# Mutating an antibody Fv against a Petrotogaceae Se/S carrier-like protein

The starting design was a 233-residue antibody Fv that sat on its target through CDR-H3, CDR-L1 and CDR-L2. The target was a putative Se/S carrier protein-like domain-containing protein from Petrotogaceae, possibly a single domain of it.

Target sequence: MSENLRTTLDLNEVIIITNYELIEAKKLLEKEKIFSKIFPAPKTVLEACSPVLMISNKDEKKVLKVFENNGIFYKTLIIEKNIIWELLKR

Starting design: VH: EVKLVESGGGLVQPGGSLKLSCATSGFTFSSYAMYWVRQNSEKRLEWVAFIRANGSEKFYADIVKGRFTISRDNAKNTLYLQMSRLKSEDTAMYYCTRNEDDNYYDEFFDYIFQDWGQGTLVTVSA VL: DIQMTQTTSSLSASLGDRVTISCRASQDVSLLLNWYQQKPDGTVKLLIFYANLLNSGVPSRFSGSGSGTDYSLTISNLEQEDIATYFCQQGLRLPVTFGGGTKLEIL

Structure prediction before any mutation:
Amino acid sequence: MSENLRTTLDLNEVIIITNYELIEAKKLLEKEKIFSKIFPAPKTVLEACSPVLMISNKDEKKVLKVFENNGIFYKTLIIEKNIIWELLKR
Amino acid sequence: EVKLVESGGGLVQPGGSLKLSCATSGFTFSSYAMYWVRQNSEKRLEWVAFIRANGSEKFYADIVKGRFTISRDNAKNTLYLQMSRLKSEDTAMYYCTRNEDDNYYDEFFDYIFQDWGQGTLVTVSA
Amino acid sequence: DIQMTQTTSSLSASLGDRVTISCRASQDVSLLLNWYQQKPDGTVKLLIFYANLLNSGVPSRFSGSGSGTDYSLTISNLEQEDIATYFCQQGLRLPVTFGGGTKLEIL
Repeated sequence: MSENLRTTLDLNEVIIITNYELIEAKKLLEKEKIFSKIFPAPKTVLEACSPVLMISNKDEKKVLKVFENNGIFYKTLIIEKNIIWELLKR
Repeated sequence: EVKLVESGGGLVQPGGSLKLSCATSGFTFSSYAMYWVRQNSEKRLEWVAFIRANGSEKFYADIVKGRFTISRDNAKNTLYLQMSRLKSEDTAMYYCTRNEDDNYYDEFFDYIFQDWGQGTLVTVSA
Repeated sequence: DIQMTQTTSSLSASLGDRVTISCRASQDVSLLLNWYQQKPDGTVKLLIFYANLLNSGVPSRFSGSGSGTDYSLTISNLEQEDIATYFCQQGLRLPVTFGGGTKLEIL
């Protein structure tokens, strides 16, 4: 088993964050080698169509530490067991 | 600074062959999926081929399947497009593009062409 | 295949103007819509991805909007360097497809 690799199927936590912070956050996570992807949020998560940042909940502590160290503010964290499946039906 | 430099274009007769190269620098080439996109004389952009970071999977537009082969040499930071049985409709400017950081086990890609080379012109004419 | 349509192939405007370039997909592309700028010398740059996220280094006078099948790129306070052709592209499915482009000229 590759301990250092995540895939899109491992993404199960949505970070609700402003569009400005979203791009910065994605770049910071890439620099720290933490897997994340930007996805359109499904209607079940957000009323308006808006991109969100997705991570693995197993990486949450590392992600929040990176955000804190770099002044990244987020609104909400949501763990959604089936969110990738809903995004892929689009 | 990300750099993508295409070469190998030229004039070739129908039925001929040509191999394009894209020399890269300024990023960890072996971590990125790579693409070829072309622009015809009517200025329409058309995706041609895509290859995963480790070279394990290759994908082609239907119009080039069986005639074109995308490949990469991660030790030389170079992407290739081998073109065979060229037709007049293959006349285009061919661009090398970089996509997102690629996970070997991931089946899902954001098809975003983040960085583009300057292009190399292929002309197929009798 | 998802067909991308830019019905306006050419557009003229004055310096300082605000222009909007439209793009329509044949089916819902769920914000997976990108915009590219091609300068007259052939140089291509990513401007906007995911419909409304500005790429690094792109001036804030560029913005994107839309959802579903209808998207647009807005350029405010036009500058001389904005003379270019603008392409939309859907990123939802292979084959990846582009709009036909909208050429912007400054009067």

All structures and effects here were computed by structure prediction, and binding was never measured. Numbering is sequential along each chain; binder residues carry VH or VL, and their contact partners belong to the target.

CDR-H3 lay along target L5 to L9 and formed salt bridges with target K37. The VL loops covered a largely nonpolar patch around target I38, P40, C49 and P51, with hydrogen bonds to N19 and K27 nearby.

## VL S30A/L32W/Y50R

VL S30 rested against target R90, which VL L32 grazed. VL Y50 hydrogen-bonded to the I38 backbone and lay against I38 and P51. With all three replaced, the modelled interface deteriorated, and no reliable pose emerged. Exchanging an aromatic ring for a charge beside nonpolar residues was a plausible cause, though it was not tested alone.

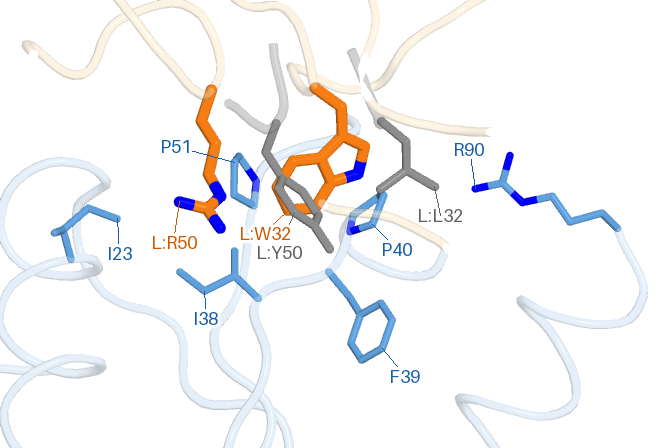
VL Y50R and L32W with target I23, I38, F39, P40, P51 and R90, showing old side chains in gray, new ones in orange and target residues in blue. Only one of the repeated predictions is pictured each time, with dashes for its possible hydrogen bonds; some don't hold up in repeat predictions, and the text doesn't count them.

## VH F108Y

VH F108 contacted target T8, L9 and L88. Adding a hydroxyl left the prediction about level, and the mutation was not kept. Tyrosine retained T8 and L88 and reached K37 and F39 instead of L9, while VH E100 lost its salt bridge to K37. These changes may have offset one another.

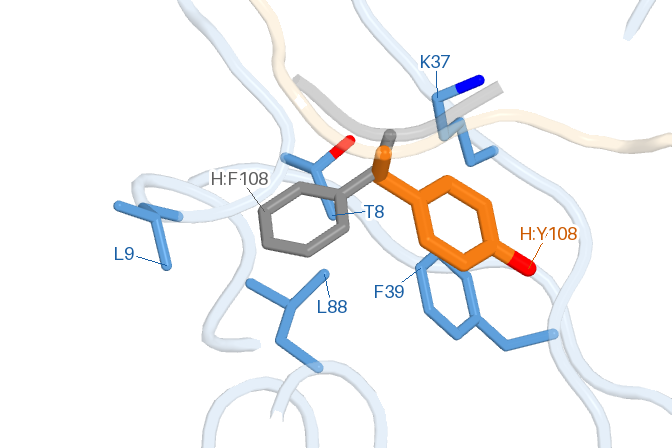
VH F108Y with target T8, L9, K37, F39 and L88.

## VH D106N/F109D, VL L92D

VH D106 sat against target T7 and T8, hydrogen-bonding to both the backbone and side chain of T8. VH F109 only brushed K37, as VL L92 did R90. This mutant gave a predicted loss and could not be placed with confidence. Asparagine may have disturbed the bonds to T8, or the new carboxylates may have been poor substitutes for hydrophobic side chains.

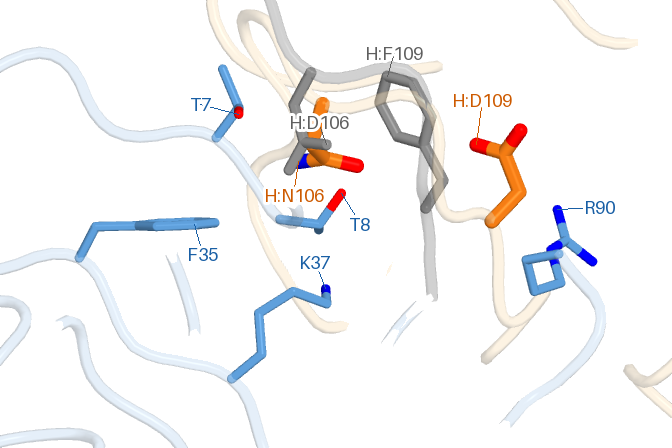
VH D106N and F109D with target T7, T8, F35, K37 and R90.

## VL N52G

VL N52 formed a hydrogen bond with target N19. Removing its side chain made no appreciable difference, so the starting sequence remained the working design. Glycine scarcely reached N19, suggesting that the bond had contributed little.

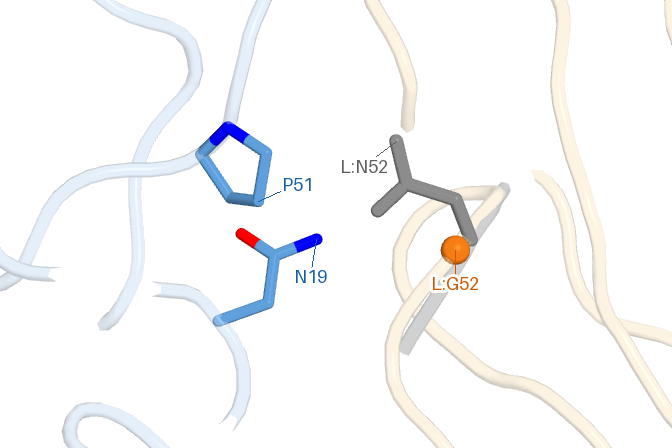
VL N52G beside target N19 and P51.

## VH Y105G, VL L31K/S56D

VH Y105 leaned on target L5, VL L31 covered P40, C49 and S50, and VL S56 hydrogen-bonded to K27. The modelled interface deteriorated, leaving the pose uncertain. Lysine on an uncharged patch was one suspect, and a CDR-H3 loosened by glycine was another.

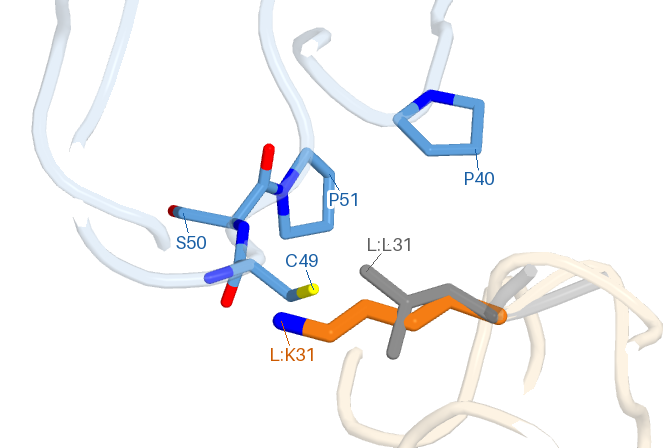
VL L31K laid onto the earlier design's pose, with target P40, C49, S50 and P51.

## VL L53N

VL L53 nestled against target N19, I38 and P51. This mutation alone produced a predicted loss, with no dependable pose from which to read contacts. Asparagine is close to leucine in shape but polar, so the site probably needed a hydrophobic side chain.

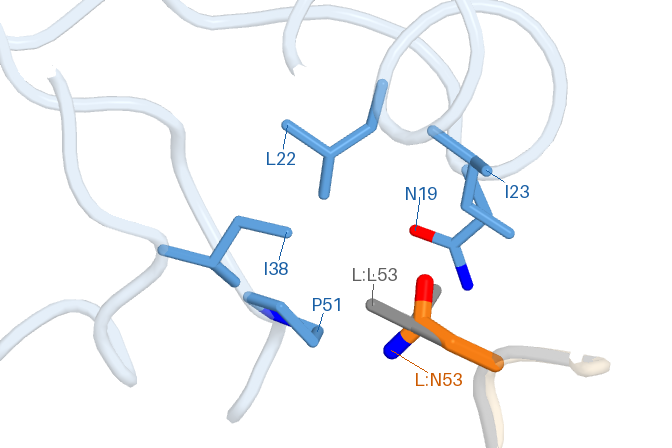
VL L53N laid onto the earlier design's pose, with target N19, L22, I23, I38 and P51.

## VH F108L, VL N52H/S56R

VH F108 touched target T8, L9 and L88, while VL N52 and VL S56 hydrogen-bonded to N19 and K27, respectively. A predicted loss followed, and the placement of the Fv was unresolved. Arginine could have repelled K27, or leucine could have underfilled the space left by the ring.

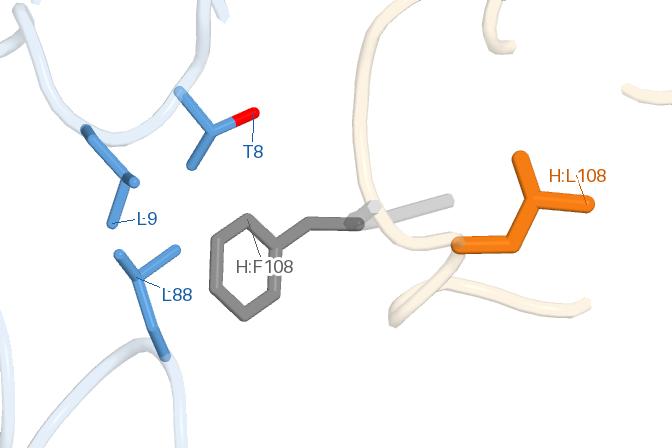
VH F108L with target T8, L9 and L88.

## VH F109Q, VL L32D/Y50I

VH F109 and VL L32 made glancing contact with target K37 and R90, respectively, whereas VL Y50 engaged I38 and P51. The modelled interface deteriorated and gave no trustworthy pose, so the working design was still the starting one. An isoleucine side chain cannot hydrogen-bond to the I38 backbone, which may have mattered, although the other mutations could have contributed.

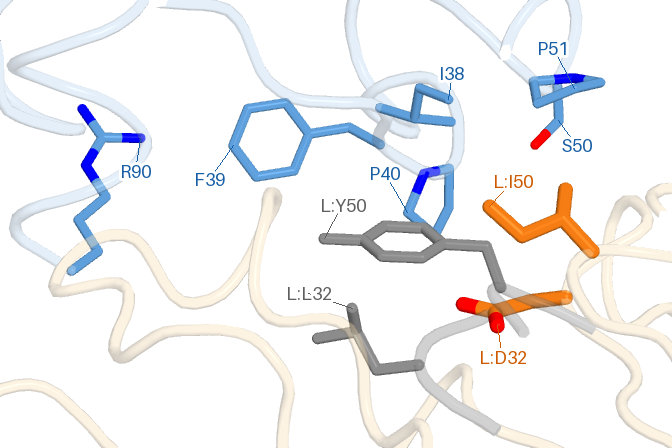
VL Y50I and L32D with target I38, F39, P40, S50, P51 and R90.

## VL L31I

VL L31 lay over target P40, C49 and S50. Changing it to its isomer brought a predicted gain, and this mutant became the working design. Isoleucine kept those partners and added P51, although VH F108 lost touch with L9. Branching closer to the backbone apparently fitted this proline-lined surface better.

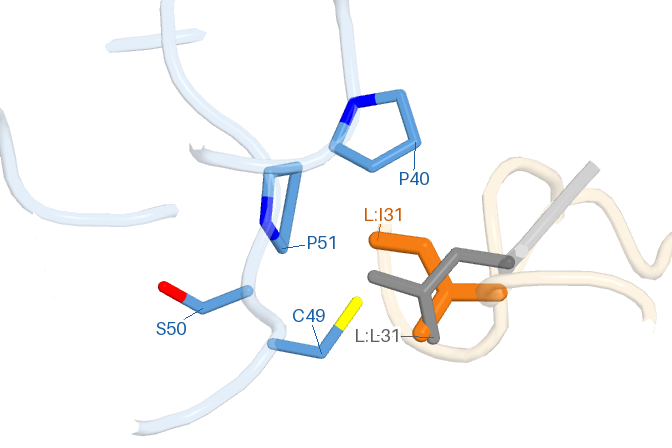
VL L31I against target P40, C49, S50 and P51.

## VH S30L/Y104F, VL I31M

Neither VH S30 nor VH Y104 had a consistent target contact, while VL I31 spanned P40, C49, S50 and P51. The result was a predicted loss. Methionine retained only C49, and new contacts from VH F108 to L9 and VL S67 to C49 did not compensate. A poorer fit of the long, flexible side chain seemed the likeliest reason, though the VH mutations could not be excluded.

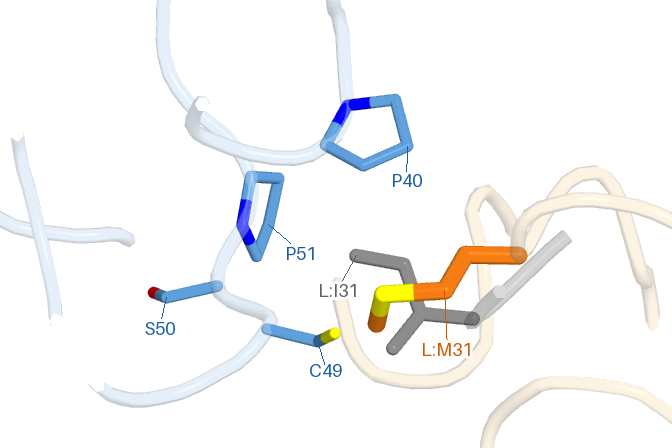
VL I31M with target P40, C49, S50 and P51.

## VL V29I/S30N/N52M

In the working design, VL V29 had no persistent partner, VL S30 skimmed target P40 and C49, and VL N52 hydrogen-bonded to N19. The modelled interface improved, and all three mutations were carried forward.

VL N30 settled against P40 and VL M52 against S50 and P51, while VL I29 stayed out of contact. Elsewhere, VL Y50 gained P40, VL L53 gained L22 and VH F108 regained L9, but VH Y105 lost L5. Fuller coverage of the target prolines probably helped, although no single mutation could be credited.

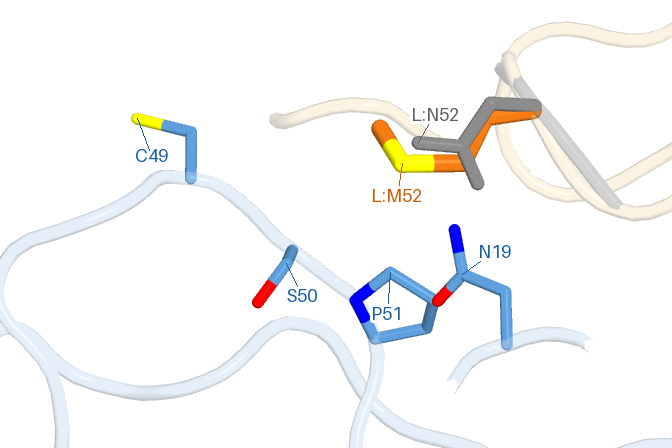
VL N52M with target N19, C49, S50 and P51.

## VH N103T, VL I31K/L54V

VH N103 had no stable contact at this stage, VL I31 covered target P40 and C49 to P51, and VL L54 grazed I23. This combination led to a predicted loss and was dropped. The Fv adopted a different pose, in which the lysine merely brushed L9. The cost of burying a charge on the proline patch could explain the move.

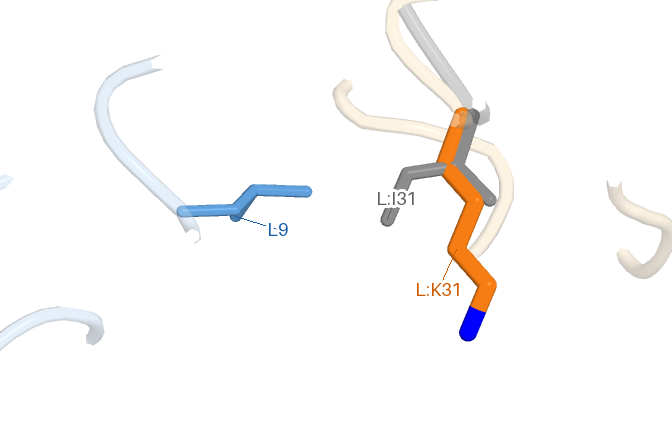
VL I31K near target L9, with the old binder laid onto the new pose.

## VH S31N

VH S31 made no lasting contact with the target. The prediction was essentially unchanged by the mutation, and serine was retained. Asparagine found no partner either, probably because it lay too far away. Elsewhere, VL Y50 picked up P51 and VL L32 lost R90.

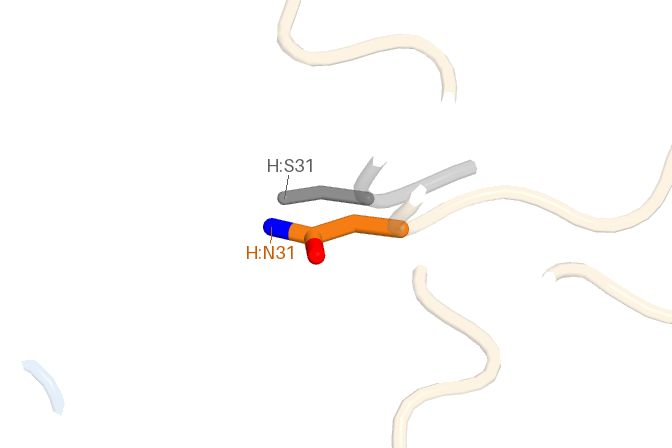
VH S31N, with no target residue close enough to be drawn.

## VL S56D

VL S56 by now only just reached target K27. With aspartate, the modelled interface held about steady, and the working design stood. A salt bridge to K27 formed, while VL L32 lost R90 and VL M52 lost S50. The ion pair may have done little more than repay the cost of shedding water, as often happens at protein surfaces.

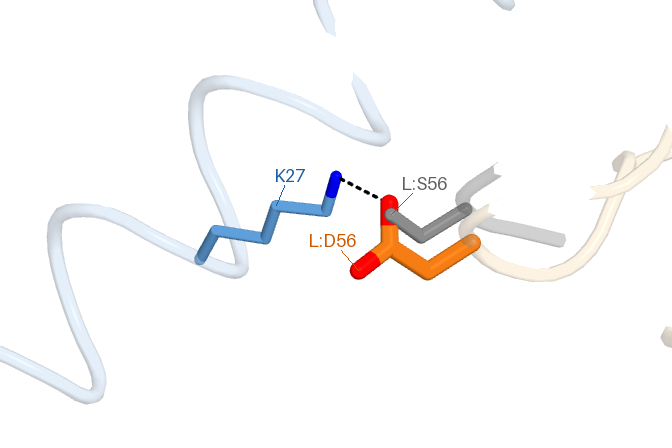
VL S56D beside target K27.

## VH Y105W, VL M52R/L92F

VH Y105 lacked a regular partner in the working design, VL M52 lay on target S50 and P51, and VL L92 rested on R90. The predicted loss was large, and no credible pose remained. Since VL position 52 had accepted asparagine, glycine and methionine, arginine's charge and bulk may have been at fault, but the larger aromatics could also have crowded their sites.

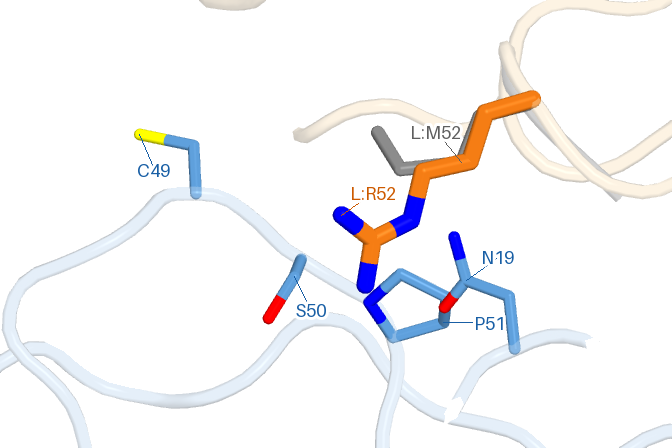
VL M52R laid onto the earlier design's pose, with target N19, C49, S50 and P51.

## VL L54S

VL L54 made marginal contact with target I23. Serine gave neither a clear predicted gain nor a loss and was not adopted. It touched I23 just as lightly, suggesting that this position, unlike neighbouring VL L53, bore little of the interface.

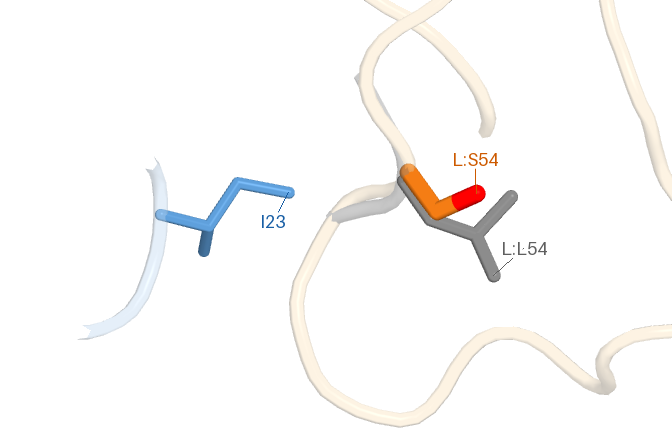
VL L54S beside target I23.

## VH E107L/F109W/F113L

VH E107 and VH F113 had no sustained target contacts, and VH F109 made a backbone hydrogen bond to R90. The modelled interface improved, making this mutant the working design.

Neither leucine engaged the target, and the tryptophan only skimmed K37 and R90. VH Y105 recovered L5, while VL L53 lost L22. These contacts did not readily explain the gain; a change in the preferred shape of CDR-H3 was one possibility.

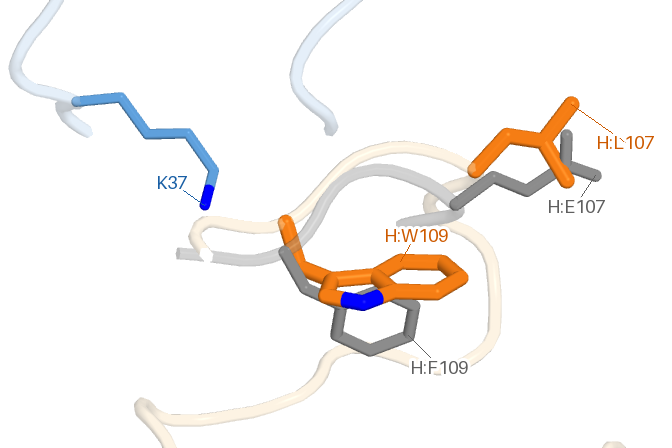
VH F109W and E107L with target K37.

## VH F108D/Q114A, VL I31L

VH F108 pressed against target T8, L9 and L87, VH Q114 had no steady partner, and VL I31 covered P40, C49, S50 and P51. The modelled interface deteriorated sharply, and the mutant was set aside.

VH D108 held no contact, VL L31 gave up P51, and VH N103 lost its hydrogen bond to the R6 backbone. A new salt bridge from VH D101 to K37 and contacts from VH W109 to T8 and L87 did not make up the difference. Replacing a ring with a charge beside target leucines probably added to the cost of undoing VL L31I.

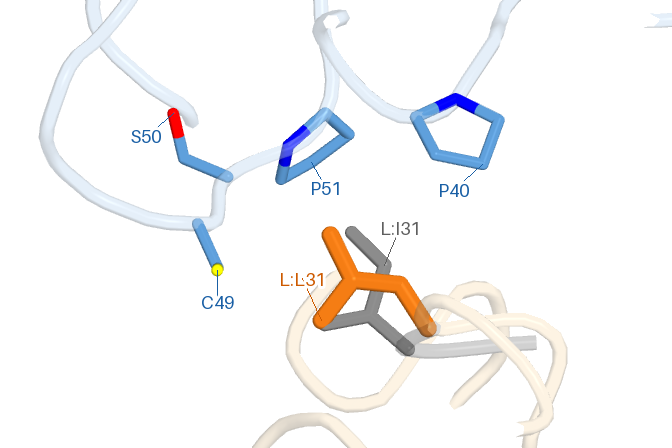
VL I31L with target P40, C49, S50 and P51.

## VH E107L/F109W/F113L with VL V29I/S30N/L31I/N52M

The best design overall combined these seven mutations. It showed a large predicted gain over the start, although confidence in its modelled interface was only moderate.

Final design: VH: EVKLVESGGGLVQPGGSLKLSCATSGFTFSSYAMYWVRQNSEKRLEWVAFIRANGSEKFYADIVKGRFTISRDNAKNTLYLQMSRLKSEDTAMYYCTRNEDDNYYDLFWDYILQDWGQGTLVTVSA VL: DIQMTQTTSSLSASLGDRVTISCRASQDINILLNWYQQKPDGTVKLLIFYAMLLNSGVPSRFSGSGSGTDYSLTISNLEQEDIATYFCQQGLRLPVTFGGGTKLEIL

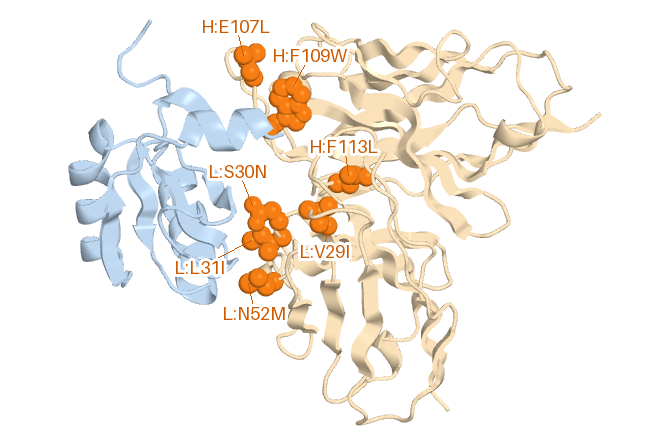
The whole final complex, with the target in pale blue, the binder in pale orange and side chains that differ from the start as orange spheres.

## What the predictions favored

The predictions favored close, uncharged packing over target I38, P40, C49, S50 and P51. The clearest evidence came from single mutations: isoleucine outperformed leucine at VL 31, and leucine outperformed asparagine at VL 53. VL Y50 supplied an aromatic ring and a hydrogen bond to the I38 backbone, while VL N30 and VL M52 extended coverage of the prolines, though support for these three came from combined mutations.

In CDR-H3, the favored arrangement had VH D106 hydrogen-bonded to target T8 and an aromatic ring at VH 108, where phenylalanine lay against T8, L9 and L87 and tyrosine had earlier been tolerated. VH N103 bonded to the R6 backbone, VH Y105 rested on L5, and VH D110 paired with R90.

The changes to avoid were polar or charged side chains at the packing positions: lysine at VL 31, arginine at VL 50 or 52, asparagine at VL 53 and aspartate at VH 108. All appeared only in mutants with predicted losses, mostly alongside other mutations. By contrast, removing a hydrogen bond to target N19 or adding a salt bridge to K27 changed little, so nonpolar fit appeared to matter more than these polar contacts.